Shaping a minibinder against a GIY-YIG nuclease family protein

A tyrosine sits on a helix of the target, a GIY-YIG nuclease family protein from Pseudomonadota, in a site it shares with three lysines, an arginine and a phenylalanine. The binder facing it has 64 residues. All structures and effects on binding here are computational predictions, not measurements.

Target sequence: MDIPNFNGWVQFKDYKCITGVGLRGVYILAHFSHKPSSPPKLTSANIIYVGETTGQTIAKRLYQFSQSAFFAKRGHSGGLTYSNQFLKGVPNVAPPENLYVAILPVDRPEKEGKAFIKLIERAVIWEFFKKNGDYPACNTA

Starting binder: QEGYDFDTDIAEIVDEDIDFYRKHPEELPPDAERLRRFAAGEGDEFDREVARRFLARMPQYLSQ

A model of the two together, with the target as the first chain:
């Protein structure tokens, strides 16, 4: 499948600085021990979550992820899953330095953009599954 | 990043948080302490502004 290049990788703590973060779209989270090369490789086994937002900016959705993952606030199921799987459910922590984010901002008309975002999210998950044999760690489907 | 207007997102977050805590008041006491710390400078500018606007609209929690 022909998936556009993502913007990133950037450490999660700096997600507000990513070009296009004020648009809706698709985002991917990964763990890297060292800064990874660009452009992001979408089949990397280091990817732990694929998410999307059709009605909110990527910035707002990543804020919600951060509140759930690091402060136990309800609002983002992927963030709560991340906390349980990687942080032992411990709240009030800083984002790990090895957590990275990449985004695909989508600037298409309302309904077309929604359809495209949902298609790309599923395509990224499918390409990951084909390469790695399972969903990313924090994705249930 | 250039051109990202935080203001609209912050306003939406604050409105949603006020509605959430009105429906779930039991979750506010531990979160209010975090919000006071953010408003006092412990978060980045985005986190600080969310906290500041929330506390301004919910003043009963400024001193708690």
């Amino acid at each position: 499948m022909d998936i556009p290049n993502f913007n990133g990788w950037v450490q999660f703590k700096d997600y507000k600085c990513i070009t296009g973060v004020g648009l809706r779209g698709v985002y991917i989270l990964a763990h890297f021990s060292h800064k990874p090369s660009s452009p992001p490789k979408l089949t990397s086994a280091n990817i732990i979550y694929v998410g999307e937002t059709t009605g909110q900016t990527i910035a707002k959705r990543l804020y919600q992820f951060s509140q759930s993952a690091f402060f136990a606030k309800r609002g983002h199921s992927g963030g709560l899953t991340y906390s349980n799987q990687f942080l032992k459910g411990v709240p009030n922590v800083a984002p790990p330095e090895n957590l990275y984010v990449a985004i695909l901002p989508v600037d298409r008309p309302e309904k077309e953009g929604k359809a495209f975002i949902k298609l790309i999210e599923r395509a990224v998950i499918w390409e990951f599954f084909k390469k790695n044999g399972d969903y990313p760690a924090c994705n249930t489907a | 990043q250039e051109g990202y207007d935080f203001d609209t997102d912050i306003a939406e977050i604050v409105d949603e948080d006020i509605d959430f805590y009105r429906k779930h008041p039991e979750e506010l006491p531990p979160d209010a302490e975090r919000l006071r710390r953010f408003a006092a400078g412990e978060g980045d500018e985005f986190d600080r502004e969310v906290a500041r606007r929330f506390l301004a609209r919910m003043p009963q929690y400024l001193s708690q």

That tyrosine is the target's Tyr63, met by binder Ile13 in helix 1 and Phe46 in helix 3. Binder helix 2 lies by target Phe71 and Arg74, while the binder's N-terminal loop follows the target from Lys16 to Gly22. Each candidate is built on the best design so far and compared with it.

Q: Is I13M predicted to harm or help the complex?

A: To harm it greatly. Binder Ile13 rests against target Lys60 and Tyr63, whereas the methionine candidate cannot be placed reliably. A compact, branched side chain may fit here better than a long, flexible one.

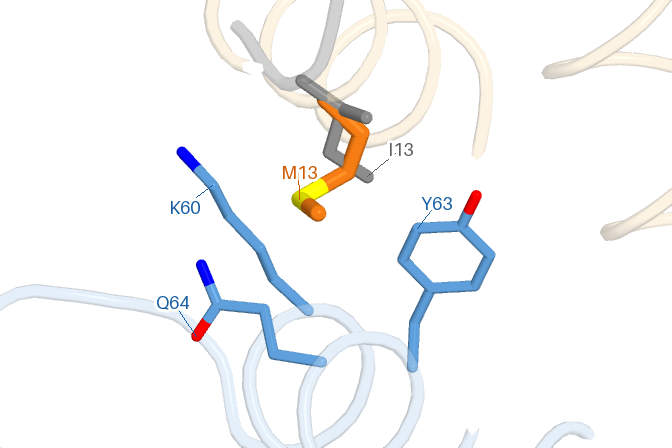
I13M beside target Lys60, Tyr63 and Gln64, with the old side chain gray, the new one orange and target residues blue. In every panel, a dashed line is a polar contact in that particular model; some don't hold up in repeat predictions, and the text doesn't count them.

Q: With D9W, would the binder be expected to hold on more firmly?

A: No, less firmly. Asp9 in binder helix 1 hydrogen-bonds to target Thr57. Tryptophan gives up that bond and spreads over target Lys16, Ala59, Lys60 and Tyr63. Binder Ile13 and Glu16 lose target Lys60, and binder Tyr4 loses target Val21, suggesting that the large ring crowds its neighbors.

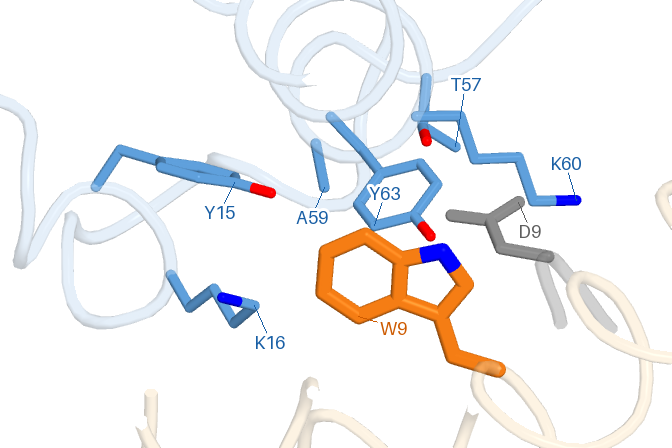
D9W among target Lys16, Thr57, Ala59, Lys60 and Tyr63.

Q: If D47I goes in, is the modelled complex more or less stable?

A: Less stable. Asp47 in binder helix 3 only grazes target Tyr63 and Gln67, yet isoleucine leaves the binding arrangement uncertain. Those faint contacts do not explain the loss.

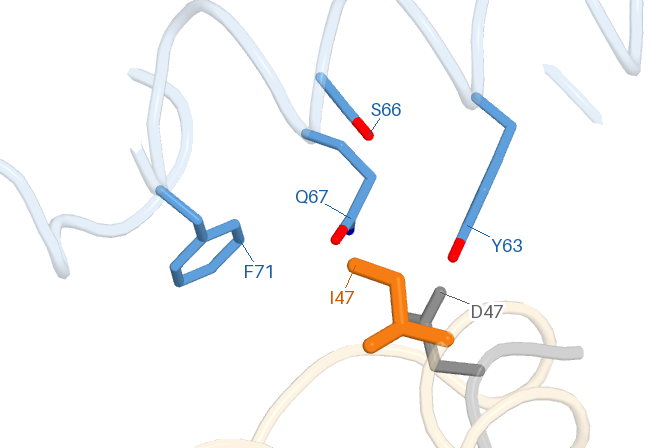
D47I near target Tyr63, Ser66, Gln67 and Phe71.

Q: Do D9Y and H24W together alter predicted binding?

A: Yes, it becomes much weaker. Bulky rings replace binder Asp9 and the loop residue His24, which hydrogen-bond to target Thr57 and Arg74 respectively. No dependable arrangement emerges, and the blame cannot be divided between the substitutions.

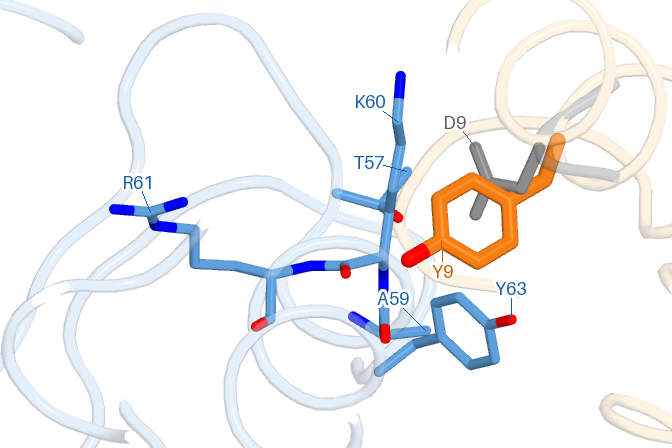
D9Y, laid onto the earlier design's pose, near target Thr57, Ala59 and Lys60.

Q: Does E16D outperform the best design so far in computed binding?

A: No, it underperforms. Both acids in binder helix 1 form a salt bridge with target Lys60, though binder Gln1 loses touch with target Cys17. Aspartate is one carbon shorter and may reach the lysine less comfortably.

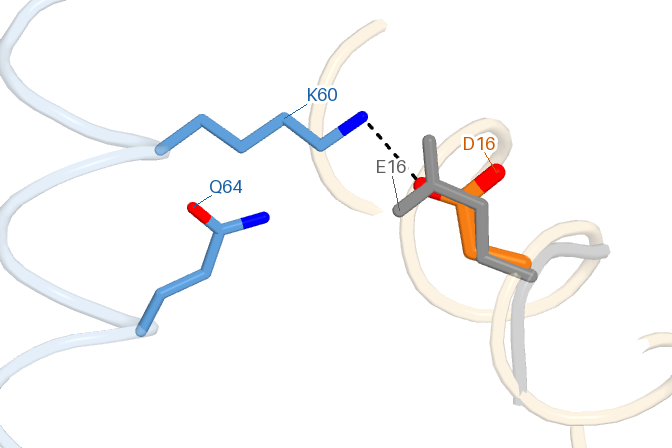
E16D beside target Lys60 and Gln64.

Q: Is F20D predicted to mature affinity?

A: Yes, and it is carried forward. Phe20 in binder helix 1 lies against target Arg74, while aspartate only brushes target Lys73. An acid plausibly suits this positive loop even without a close pairing. Elsewhere, binder Phe6 takes over target Val21 and Ala59 from binder Tyr4, and binder Gln1 leaves target Cys17.

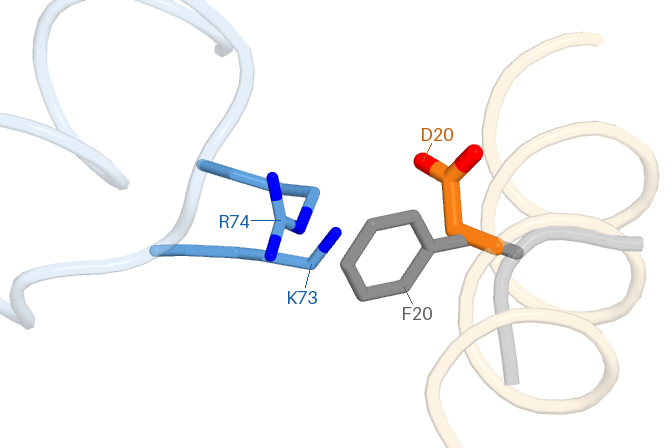
F20D beside target Lys73 and Arg74.

Q: Is Y4E harmful or helpful to the modelled complex?

A: Very harmful. Tyr4 in the binder's N-terminal loop now leans on target Gly22, and glutamate yields no trustworthy placement. Glycine leaves the backbone exposed, which probably favors a flat ring over a charged group.

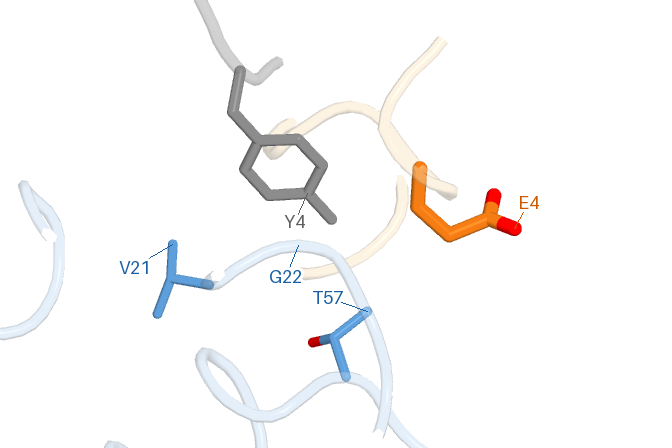
Y4E, laid onto the earlier design's pose, near target Val21, Gly22 and Thr57.

Q: Given Q1N and F38Y, is the binder expected to grip more firmly?

A: Yes, more firmly, and both are kept. Binder Gln1 hardly reaches target Thr19, but asparagine hydrogen-bonds to the target backbone at Lys16 and Ile18 and touches Cys17. In binder helix 2, Tyr38 makes less contact with target Phe71 than Phe38 does.

Binder Tyr4 also reclaims target Val21 and Ala59 from binder Phe6, and binder Asp20 gains a salt bridge with target Arg74. The backbone bonds are an appealing explanation, but neither substitution is tested alone.

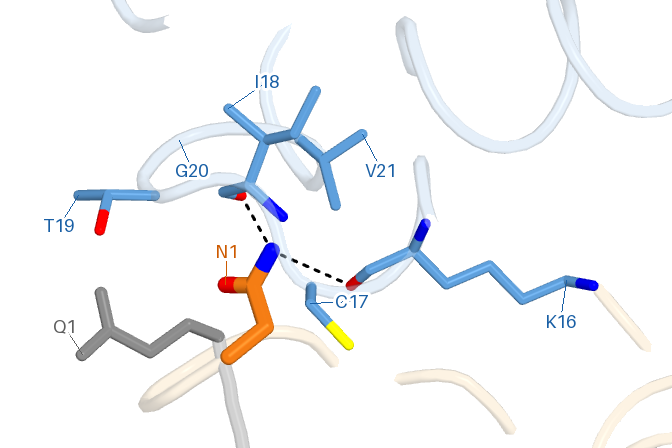
Q1N along target residues Lys16 to Val21.

Q: With F6V, is the computed complex more or less stable?

A: Much more stable, so Val6 stays. Phe6 in binder helix 1 skims target Lys16, and valine has no lasting target contact. Binder Asn1 gains a hydrogen bond to the backbone of target Val21, while binder Tyr21 loses one to target Lys73. Removing a ring that can compete with binder Tyr4 may let the N-terminal loop settle.

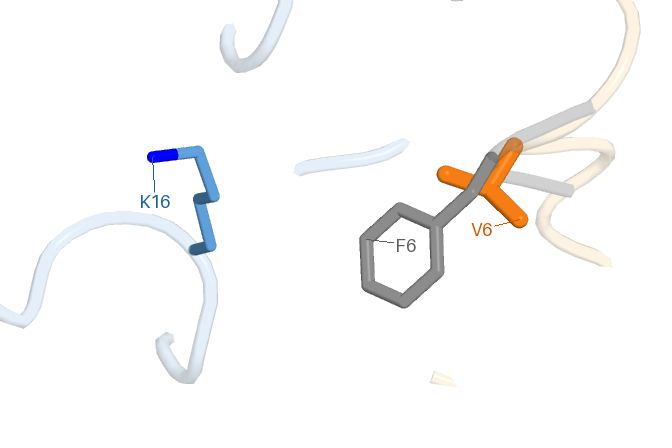
F6V near target Lys16.

Q: Does R34L make any difference to predicted binding?

A: Yes, it is far weaker. Arginine and leucine in binder helix 2 both lie against target Phe71. With leucine, however, binder Glu27 and Asp31 lose their salt bridges to target Lys73, and Asp31 meets target Phe71 instead. Arginine may help hold those acids in position.

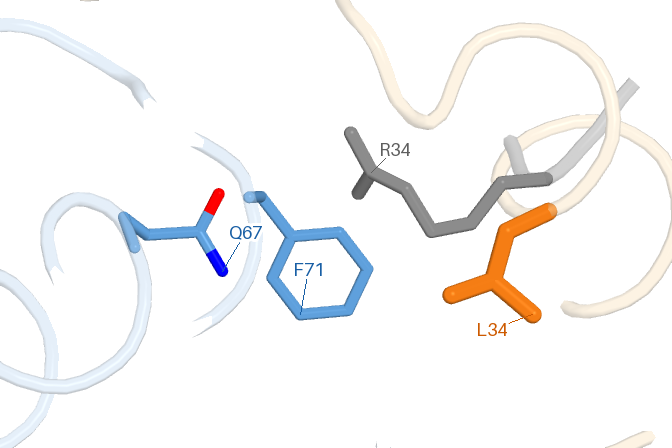
R34L beside target Gln67 and Phe71.

Q: Does the candidate with I13N and H24N beat the best design so far in modelled binding?

A: No, it falls far short. Binder Ile13 contacts target Lys60 and Tyr63, and binder His24 rests on target Arg74. With two asparagines, the binder's position is unresolved. Losing nonpolar surface against Tyr63 is a plausible cause, but either substitution could be responsible.

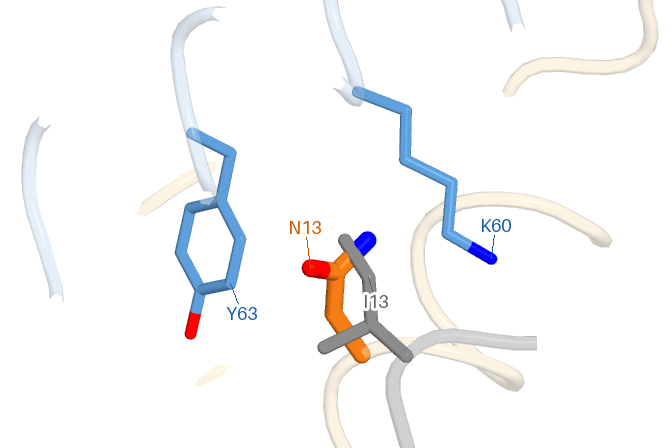
I13N beside target Lys60 and Tyr63.

Q: Would N1D count as maturing the predicted affinity?

A: No, it erodes it. Binder Asn1 hydrogen-bonds to the target backbone at Ile18, Gly20 and Val21, and aspartate keeps only the Gly20 bond. The shapes are similar, but aspartate lacks the amide group that can donate to backbone carbonyls, which likely matters here.

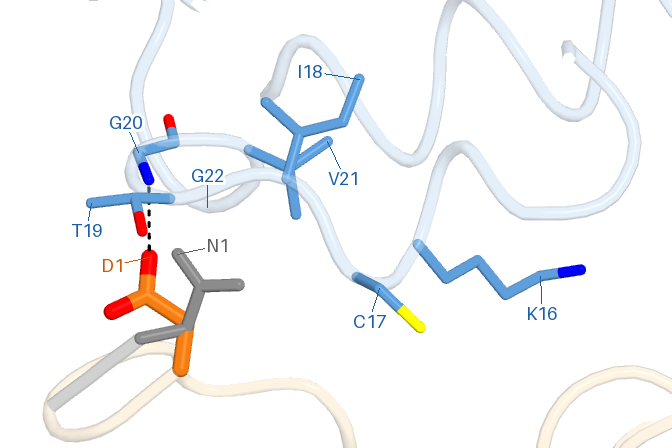
N1D along target residues Lys16 to Gly22.

Q: Should Y21E be expected to help or harm the complex?

A: To harm it badly. Tyr21 in binder helix 1 touches target Lys73 only lightly, and glutamate finds no steady target partner. Binder Asp20 gains contact with target Arg74, but binder Glu27 and Asp31 lose their bridges to target Lys73. The ring may support this region, or another acid may repel those already present.

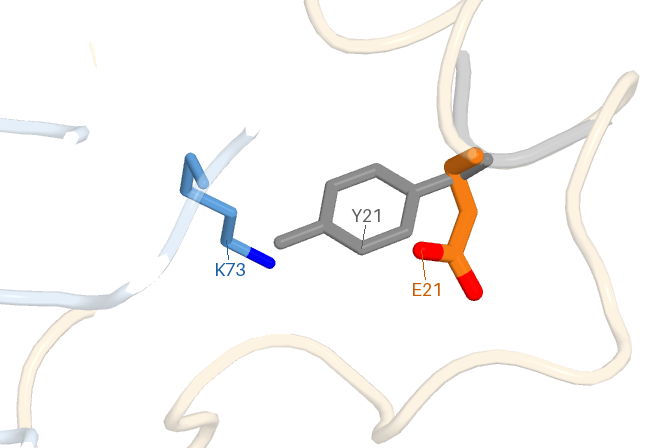
Y21E near target Lys73.

Q: Would R34E give the binder a firmer predicted hold?

A: No, a much looser one. Glutamate keeps the contact that binder Arg34 makes with target Phe71, yet binder Glu27 and Asp31 again lose target Lys73. Since a neutral and an acidic replacement share this result, arginine's positive charge probably helps organize the nearby acids.

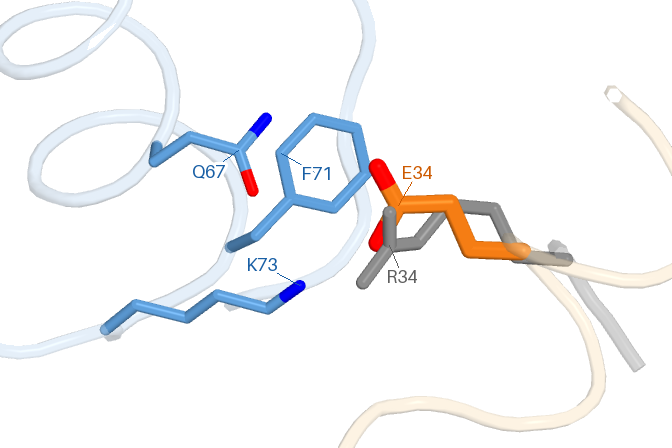
R34E beside target Gln67, Phe71 and Lys73.

Q: If I13Y and H24Q go in together, is the modelled complex more or less stable?

A: Far less stable. Binder Ile13 sits on target Lys60 and Tyr63 and binder His24 on target Arg74, but this candidate has no convincing fit. Tyrosine may be too large for isoleucine's place, though its effect cannot be separated from glutamine's.

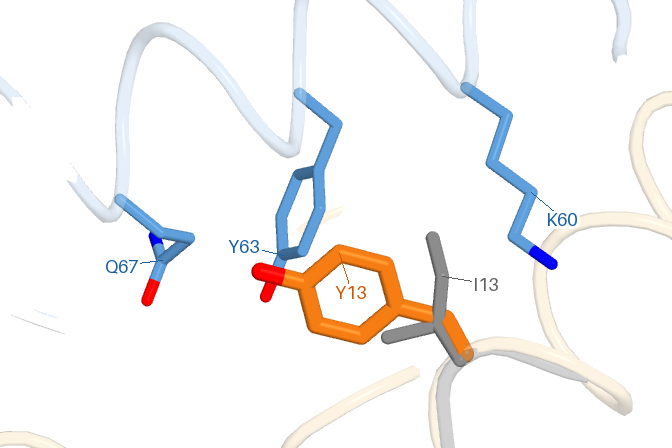
I13Y, laid onto the earlier design's pose, near target Lys60, Tyr63 and Gln67.

Q: Is the binder predicted to bind any differently with D31W?

A: Yes, more weakly. Asp31 in binder helix 2 forms a salt bridge with target Lys73, whereas tryptophan merely lies against it. That lysine also loses binder Glu27 and pairs with binder Asp17 and Asp20, the latter leaving target Arg74. The new pairings apparently do not make up for the old.

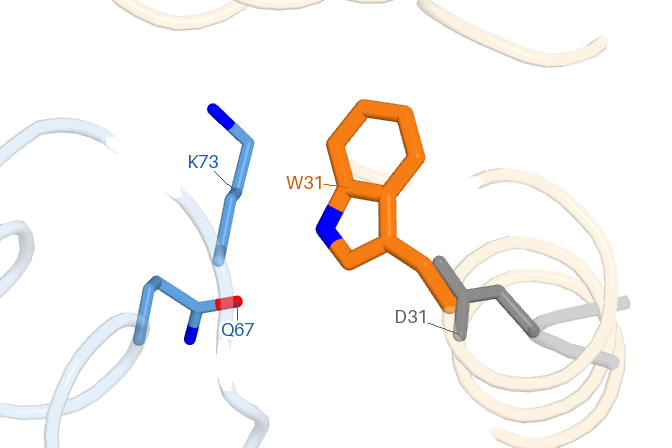
D31W beside target Gln67 and Lys73.

Q: Does D47L surpass the best design so far in computed binding?

A: No, it does much worse. Binder Asp47 by now forms a salt bridge with target Lys16, which leucine trades for contact with target Tyr63. Together with the earlier isoleucine result, this suggests that the position prefers an acid to a hydrophobic side chain.

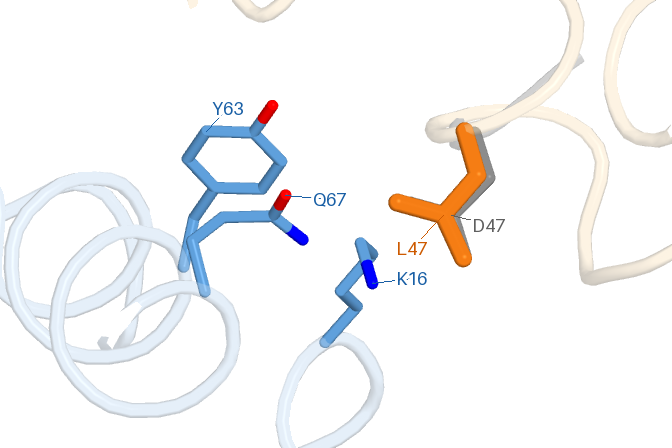
D47L among target Lys16, Tyr63 and Gln67.

Q: Is N1Q expected to mature affinity?

A: No, predicted affinity drops sharply. Binder Asn1 bonds to the backbone of target Ile18, Gly20 and Val21, while glutamine makes no persistent contact. Both carry an amide, so the extra carbon probably spoils the geometry. This reversal isolates the value of Asn1 in the present design.

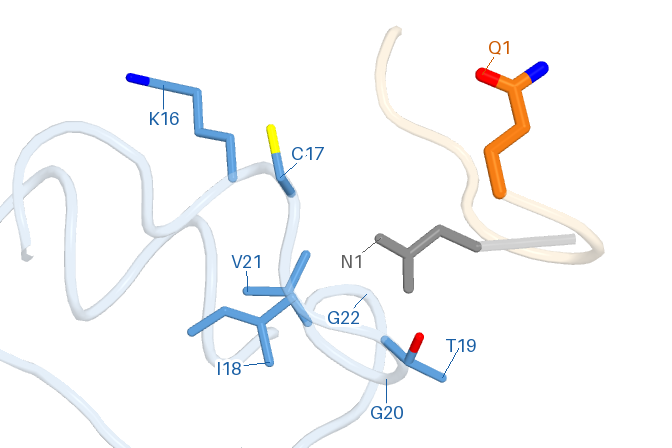
N1Q along target residues Lys16 to Gly22.

The best design overall carries Q1N, F6V, F20D and F38Y. It is predicted to bind far better than the starting binder, with a confidently modelled interface.

Final binder: NEGYDVDTDIAEIVDEDIDDYRKHPEELPPDAERLRRYAAGEGDEFDREVARRFLARMPQYLSQ

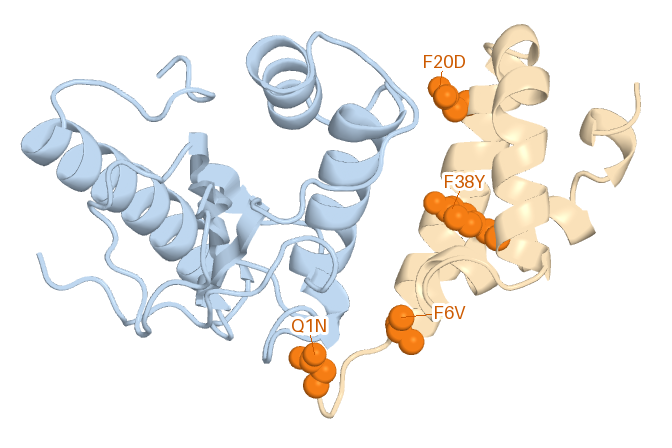
The whole final complex, with the target pale blue, the binder pale orange and side chains that differ from the start as orange spheres.

Against this target, the predictions favor acids placed to meet its positive side chains: binder Glu12 and Glu16 for target Lys60, binder Asp20, Glu27 and Asp31 for target Lys73 and Arg74, and binder Asp44 and Asp47 for target Lys16. Binder Arg34, resting on target Phe71, and binder Tyr21 appear to support the pairing with target Lys73.

They also favor a short amide at binder position 1 for the target's loop backbone, a ring at position 4 over target Val21 and Gly22, and a small hydrogen-bonding residue at position 9 for target Thr57. Branched Ile13 and aromatic Phe46 of the binder cover target Tyr63, although Phe46 is never varied. Binder position 6 does better with valine than with phenylalanine.

The binder changes to avoid, by these predictions, are large rings at 9 or 31, hydrophobic residues at 47, a shorter acid at 16, and replacing Ile13 or Arg34. Even on so positive a site, negative charge needs the proper place: acids at 1, 4, 21 and 34 all lower predicted binding.